Designing a minibinder for bacterial ribosomal protein bS6

How does a binder grip a surface where oily and charged groups lie side by side? This site on the bacterial small ribosomal subunit protein bS6 mixes valines and leucines with acids and bases across a sheet and its neighboring loops and helix. All structures and binding changes here come from computation, not measurement.

Target sequence: MRAYELVLVLKTSLSESQQKKILDGVKTLLKGVKKIKENVLGQKPLSYPIKKETAGVYIDWSFEMDSIPTDFEKKLLVNDDVLRHLLIRRK

Starting binder, 87 residues: GKEALIKIILRVLDKKGFPLKDRLVKKGDEISVYDKEPGSVKLRVIDVKDPNNIDLEFTEQRDKNGNEVDEETFEKTLEEIEKKLNQ

The two are predicted to dock like this:
């Protein structure tokens, strides 16, 4: 069992329902995750544009799992609605 | 050198909204950063003397196409990104 922190940065052009759909999809990629402590940090400006976006919606997830699927971060990278992410795996 | 590169990436993370001092990282933690520019990097926390004095090592660096790149190429890419962030 390992502790993880995941920061997701989403497009600000997404509606609340679209953001929820994206987050539900990401949760599905974390197969078997049970408790995610979600902290919505809000909209923050980006220091430089990403995919023509000048701001992003920051969401922080804290959770525990034995392991994350090896293709998880690659799947996040190809999702056009996820501008960037930061993943921390605690020892 | 590697010390200069690590200082650059810490500043870039801070400006991108991911300051490590707020994440309470500990020795042995692994940090993955994916961005379409310059690409991706994985870092391991080697030592934490205080929240503003964190020793890191690179465990992986890749370009925007997912190809592994050498340290010198990645450093040049990070320097260009930092120039953009500083204007």
């Amino acid at each position: 069992m390992r502790a993880y922190e995941l920061v997701l940065v989403l497009k600000t052009s997404l509606s609340e329902s679209q953001q929820k759909k994206i987050l539900d999809g990401v949760k599905t990629l974390l197969k078997g995750v049970k408790k995610i402590k979600e902290n919505v940090l809000g909209q923050k400006p980006l220091s430089y544009p990403i995919k023509k976006e000048t701001a992003g919606v920051y969401i922080d997830w804290s959770f525990e799992m034995d392991s994350i699927p090896t293709d998880f971060e690659k799947k996040l990278l190809v999702n056009d609605d996820v501008l960037r992410h930061l993943l921390i795996r605690r020892k | 050198g590697k010390e200069a590169l690590i200082k650059i990436i810490l500043r870039v993370l801070d400006k991108k909204g991911f300051p490590l001092k707020d994440r309470l990282v500990k020795k042995g933690d692994e940090i993955s950063v994916y961005d379409k520019e310059p690409g991706s990097v994985k870092l391991r926390v080697i030592d934490v003397k205080d929240p503003n004095n964190i020793d890191l090592e690179f465990t992986e660096q890749r370009d925007k196409n997912g190809n592994e790149v050498d340290e010198e190429t990645f450093e040049k890419t990070l320097e260009e990104i930092e120039k953009k962030l500083n204007q």

Replaced residues always belong to the binder, and the partners they touch belong to the target. Each trial is compared with the best design so far.

1. Lys16, in the first helix, hydrogen-bonds to target Tyr48 and lies against Arg84. Say we engineer Lys16→Leu into the binder: gain, loss, or no real change? Result: A predicted gain, and Leu16 is carried forward. It gives up the Tyr48 bond but keeps the Arg84 contact and backbone bonds to Tyr58 and Arg84. Removing a positive charge beside arginine probably relieves repulsion.

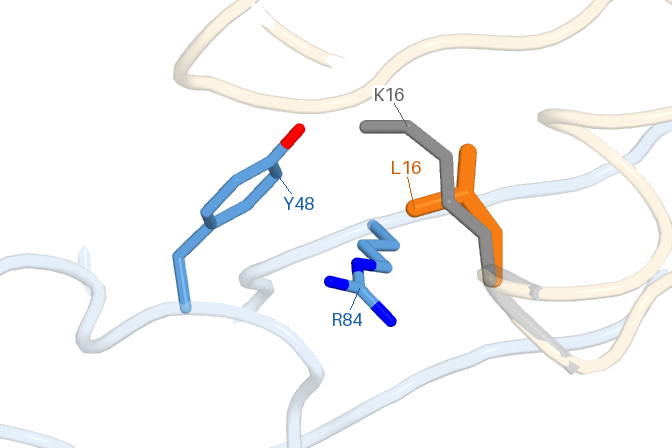
Lys16→Leu beside target Tyr48 and Arg84, with the old side chain gray, the new one orange and target residues blue. Each close-up shows one of several predicted models, with close polar atoms joined by dashes; the text counts only contacts that most of the models share.

2. Leu16 rests on target Arg84, while Phe18, in the following loop, nestles among Val7, Val9, Tyr58, Arg84, His85 and Leu86. Is binding gained or reduced with Leu16→Ala plus Phe18→Trp? Result: Reduced, in the prediction. Trp18 reaches the same partners, but Ala16 loses Arg84. Either that loss or tryptophan's bulk could be responsible.

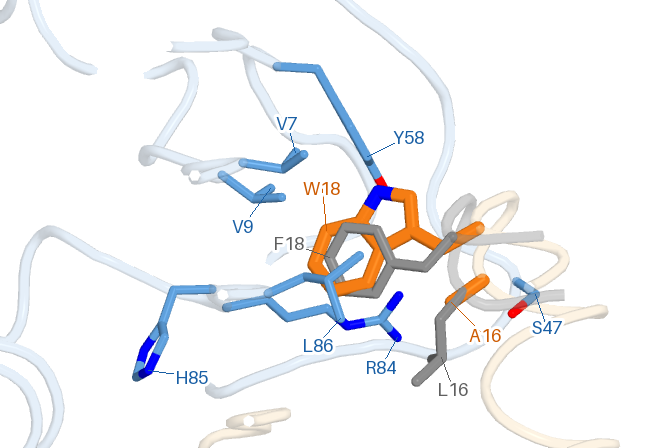
Leu16→Ala and Phe18→Trp with target Val7, Val9, Tyr58, Arg84, His85 and Leu86.

3. Loop residue Arg23 forms salt bridges with target Glu5 and Asp60, touches Leu86 and Ile88, and makes a backbone bond to Arg90. Does Arg23→Glu help or hurt? Result: It hurts predicted binding badly. Glu23 holds no lasting contact, probably because the two target acids repel it.

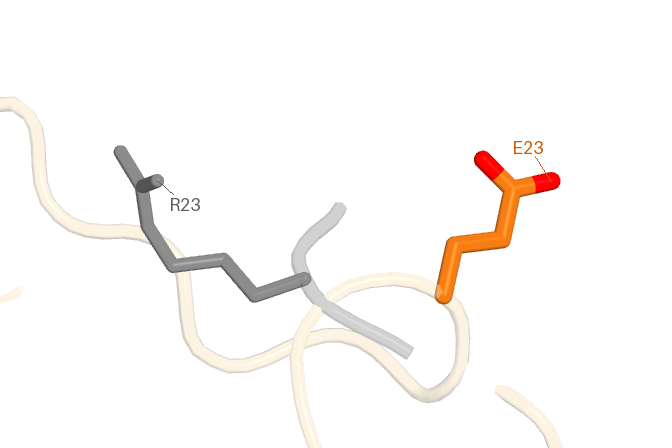
Arg23→Glu, with the earlier binder superposed on the new model.

4. Leu16 leans on target Arg84. Would Leu16→Phe be a gain or a loss for binding? Result: Neither one, as modelled, so leucine stays. The ring contacts Tyr48 and Arg84, but the backbone bond to Arg84 goes. Both sizeable, uncharged side chains seem to suit this spot.

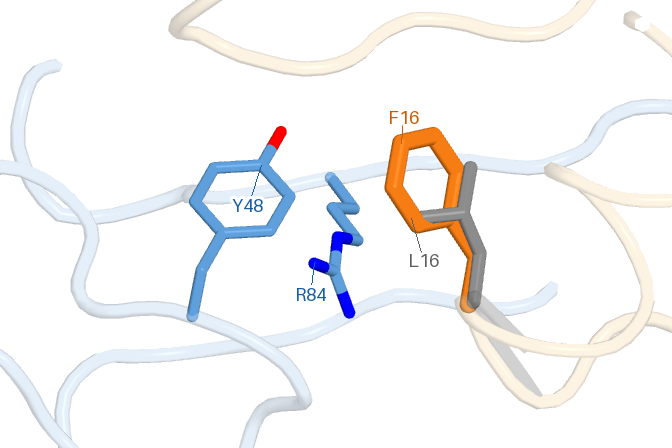
Leu16→Phe beside target Tyr48 and Arg84.

5. Phe18 covers the target patch around Val7, Val9 and Leu86. What is the expected affinity change for Phe18→Lys? Result: A decrease. Lys18 only grazes Glu5, and binder Lys15 and Leu16 lose their backbone bonds to the target. A charge probably sits poorly on this oily patch, unsettling the adjacent helix end.

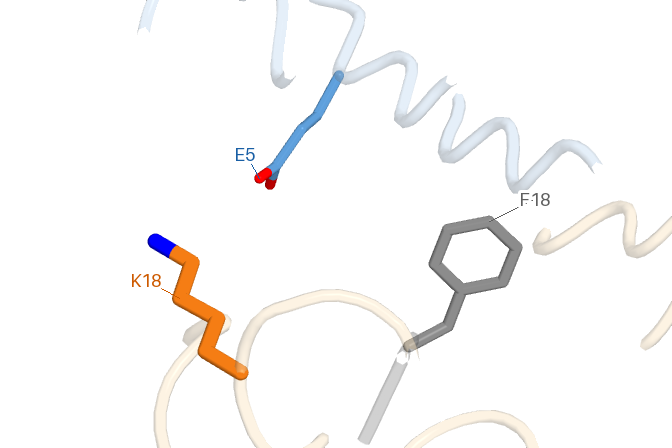
Phe18→Lys near target Glu5, with the earlier binder superposed on the new model.

6. Tyr34, in the first strand, touches target Leu77 and pairs backbones with His85; Pro38, in the second, has no regular partner. Would Tyr34→Gln with Pro38→Phe be worth keeping? Result: Yes, predicted binding improves greatly, and both are carried forward. Gln34 keeps the pairing and adds hydrogen bonds to His85 and the Glu73 backbone, while Phe38 brushes Tyr48. Binder Asp35 and Lys36 also gain contacts. Glutamine's amide may suit this polar edge, but neither replacement is tested alone.

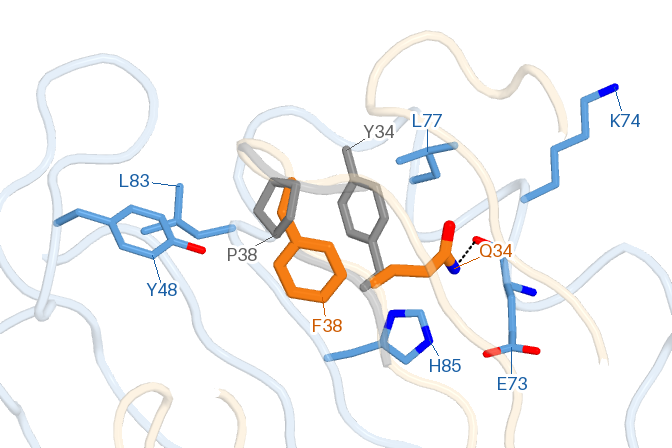
Tyr34→Gln and Pro38→Phe with target Tyr48, Glu73, Leu77 and His85.

7. Arg23 pairs with target Glu5 and Asp60. Loop residue Lys36 lies along Ile50, Lys51 and Leu83 and bonds to the backbones of Leu77, Asn79, Val82 and Leu83. Say we introduce Arg23→Val and Lys36→Ile: gain, loss, or no real change? Result: A computed loss. Val23 keeps Ile88 and Arg90 but has no salt bridges; Ile36 keeps only Ile50 and Lys51. Losing lysine's hydrogen bonds is a plausible cause, though the two effects cannot be separated.

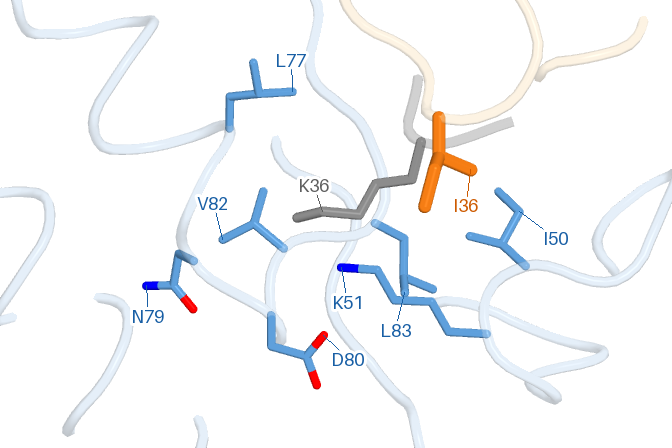
Lys36→Ile among target Ile50, Lys51, Leu77, Asn79, Val82 and Leu83.

8. Loop residue Leu24 makes a backbone hydrogen bond to target Arg90. Is binding gained or reduced with Leu24→Phe? Result: Neither; predicted binding is about level, and leucine stays. The bond persists, presumably because it needs no particular side chain.

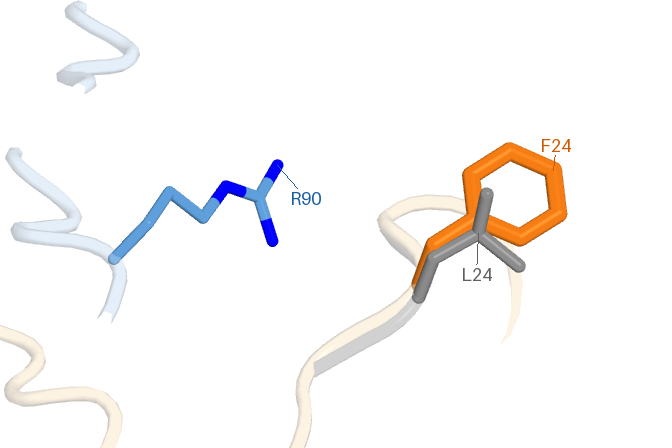
Leu24→Phe beside target Arg90.

9. Leu85, in the second helix, sits against target Ser47 and Tyr48. Does Leu85→Ile help or hurt? Result: It helps predicted binding and joins the best design so far. Ile85 touches the same pair, and binder Lys36 now rests against target Leu77. The different branching may fit better, but the contacts offer no clear explanation.

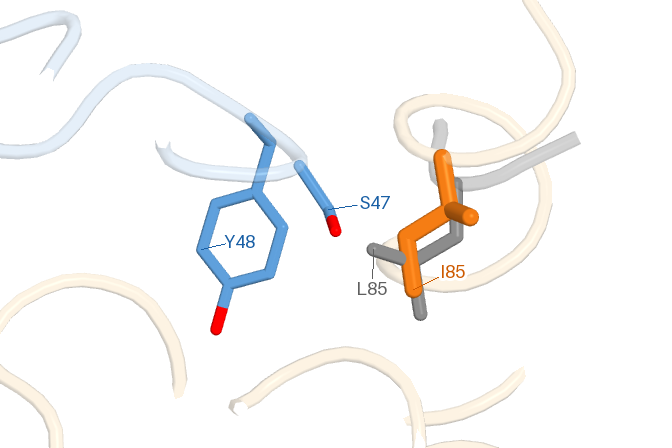
Leu85→Ile beside target Ser47 and Tyr48.

10. Gly17, just after the first helix, skims target Tyr58. Would Gly17→Met be a gain or a loss? Result: A loss in modelled binding. Met17 reaches Lys44 and Tyr58, but binder Phe18 slips off Val9 and binder Gln34 sits less closely on Glu73. A side chain here may distort a loop that relies on glycine's flexibility.

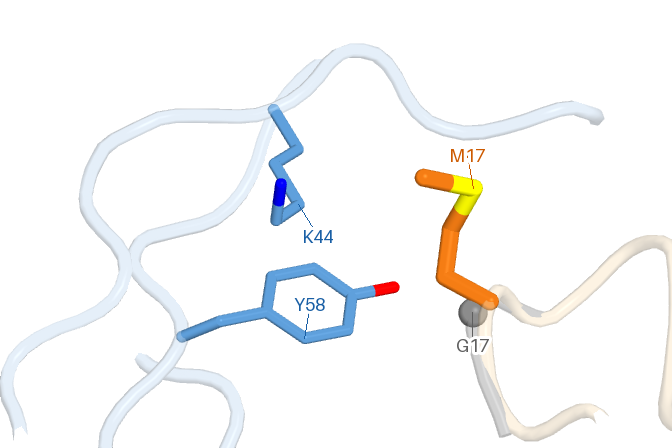
Gly17→Met beside target Lys44 and Tyr58.

11. Ile81, in the second helix, contacts target Tyr48. What is the expected affinity change for Ile81→Trp? Result: None to speak of, so isoleucine stays. Trp81 keeps that contact and adds a hydrogen bond to Tyr48, while binder Lys15 loses its bond to Ser47. Gains and losses may cancel.

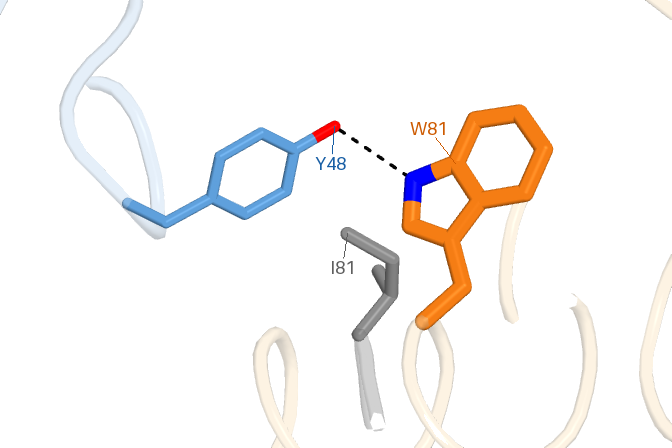
Ile81→Trp beside target Tyr48.

12. Gly17 has only glancing contact with target Tyr58. If Gly17→Val were adopted, would it be worth keeping? Result: No, predicted binding declines. Val17 settles on Val7 and Arg84, while binder Phe18 loses Val9, Arg84 and His85. As with methionine, added bulk seems to disturb the loop.

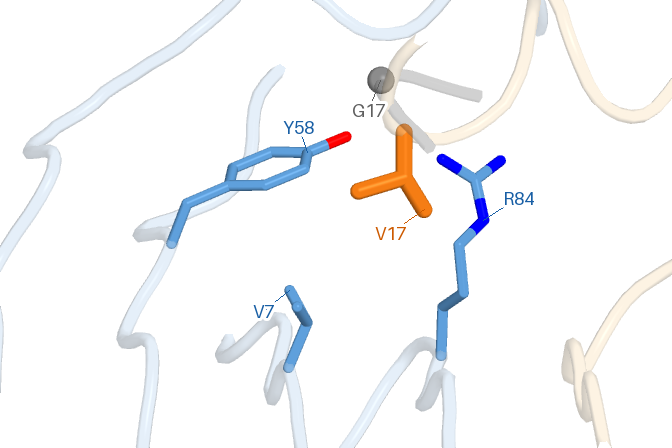
Gly17→Val with target Val7, Tyr58 and Arg84.

13. Arg23 bridges target Glu5 and Asp60. Say we substitute Arg23→Lys: gain, loss, or no real change? Result: No real change is predicted, and arginine stays. Lys23 keeps both salt bridges and the Ile88 contact, so another long, positive side chain appears to serve.

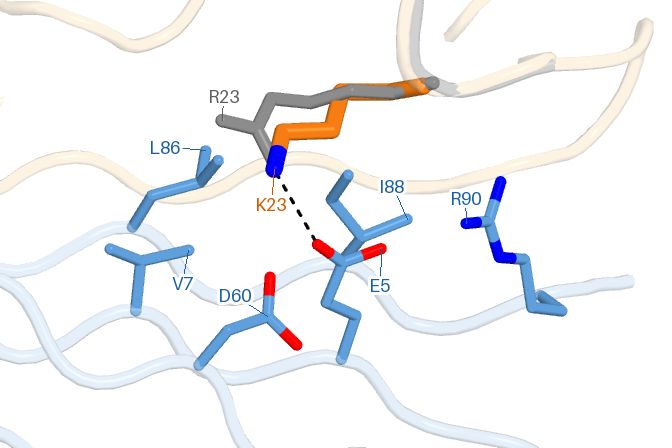
Arg23→Lys with target Glu5, Asp60, Leu86, Ile88 and Arg90.

14. Leu24 holds target Arg90 only by a backbone bond. Is binding gained or reduced with Leu24→Lys? Result: Neither, by computation, and leucine remains. The bond survives again, suggesting that this side chain matters little.

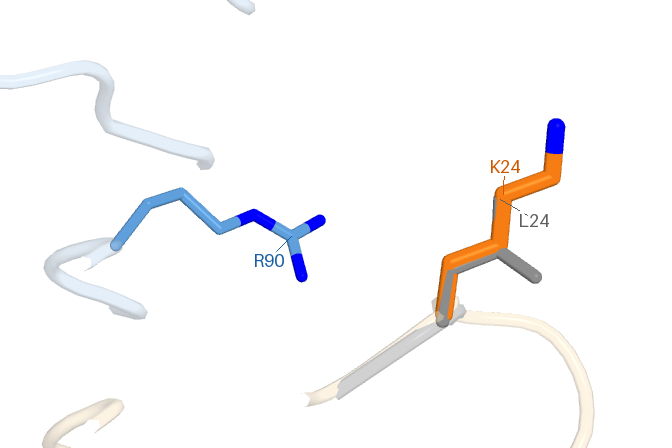
Leu24→Lys beside target Arg90.

15. Besides pairing with the target's acids, Arg23 stretches across Leu86 and Ile88. Does Arg23→Met help or hurt? Result: Neither, in the prediction, so arginine remains. Met23 loses the salt bridges but keeps Leu86, Ile88 and Arg90, and binder Ile31 and Val33 close onto Leu86. Nonpolar contact can apparently stand in for charge pairing, which points to repulsion as glutamate's problem.

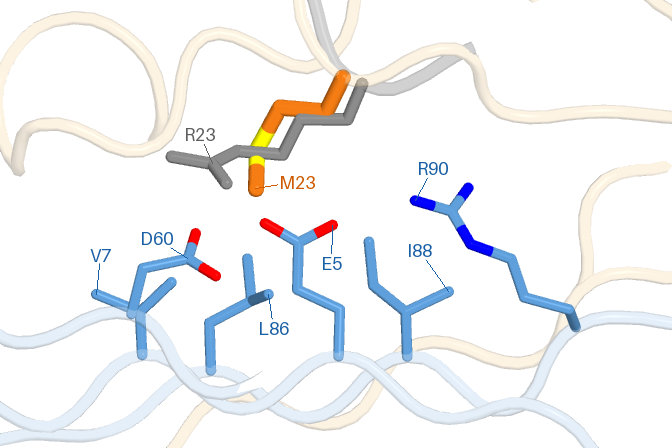
Arg23→Met with target Glu5, Asp60, Leu86, Ile88 and Arg90.

16. Ile81 lies against target Tyr48. Would Ile81→Thr be a gain or a loss? Result: Neither one is predicted, and isoleucine remains. Thr81 still meets Tyr48, so the position seems tolerant of both size and polarity.

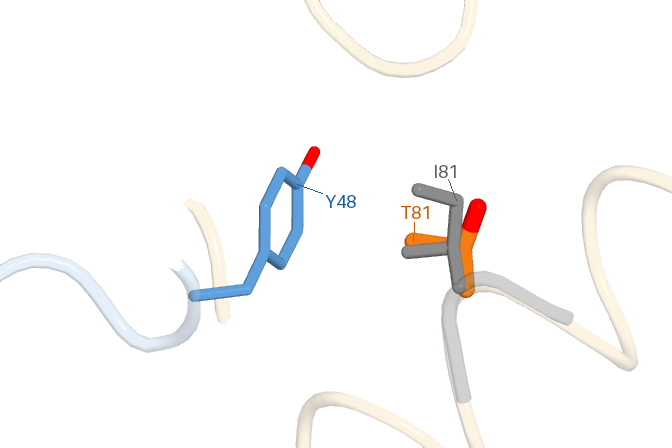
Ile81→Thr beside target Tyr48.

17. Phe18 touches target Val7, Val9, Tyr58, Arg84, His85 and Leu86. What is the expected affinity change for Phe18→Ala? Result: None to speak of, and phenylalanine stays. Ala18 keeps only Val7, while binder Gly17 gains a backbone bond to Lys44 and binder Lys42 a salt bridge to Glu73. The contacts do not fully explain this tolerance, but it suggests that lysine's penalty here comes from its charge more than from the missing ring.

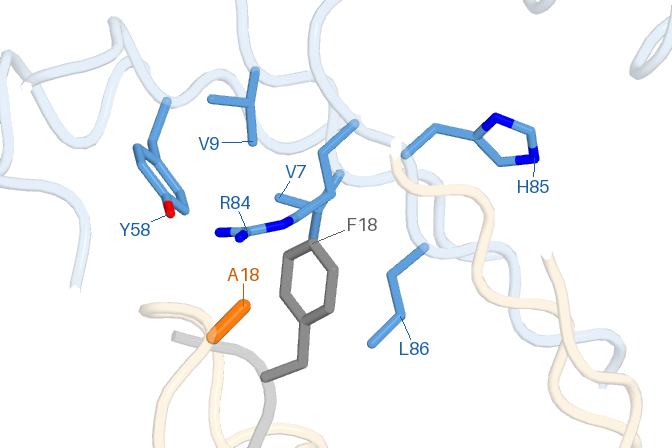
Phe18→Ala with target Val7, Val9, Tyr58, Arg84, His85 and Leu86.

The best design overall carries Lys16→Leu, Tyr34→Gln, Pro38→Phe and Leu85→Ile, and is predicted to bind far better than the start.

Its sequence: GKEALIKIILRVLDKLGFPLKDRLVKKGDEISVQDKEFGSVKLRVIDVKDPNNIDLEFTEQRDKNGNEVDEETFEKTLEEIEKKINQ

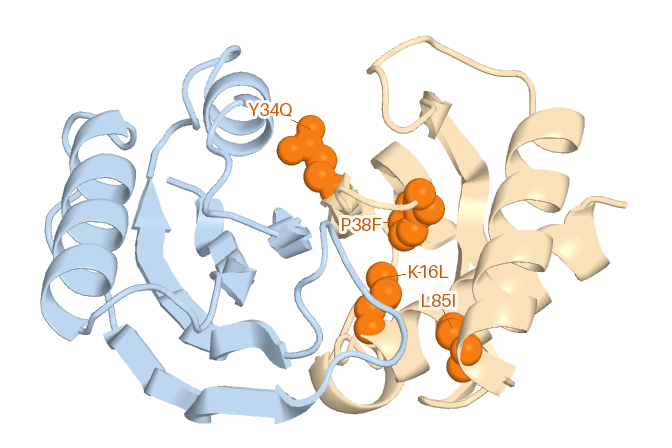
The final complex, with the target pale blue, the binder pale orange and side chains that differ from the start as orange spheres.

What does bS6 want from a binder? The predictions favor a strand whose residues 30, 32 and 34 pair backbones with target Arg89, Leu87 and His85, flanked by binder acids Asp29, Glu30 and Asp35 facing target arginines. They favor Gln34 together with Phe38, and the best model has Lys36 bonding to the target's backbone. Binder position 16 does well with leucine or phenylalanine against target Arg84, position 17 with glycine, and position 85 with isoleucine against Ser47 and Tyr48. Position 18 accepts phenylalanine or alanine, and position 23 a long positive or nonpolar side chain, while positions 24 and 81 are permissive. The predictions disfavor lysine at 16 or 18, added bulk at 17, Ala16 combined with Trp18, Val23 combined with Ile36, and above all glutamate at 23, facing target Glu5 and Asp60.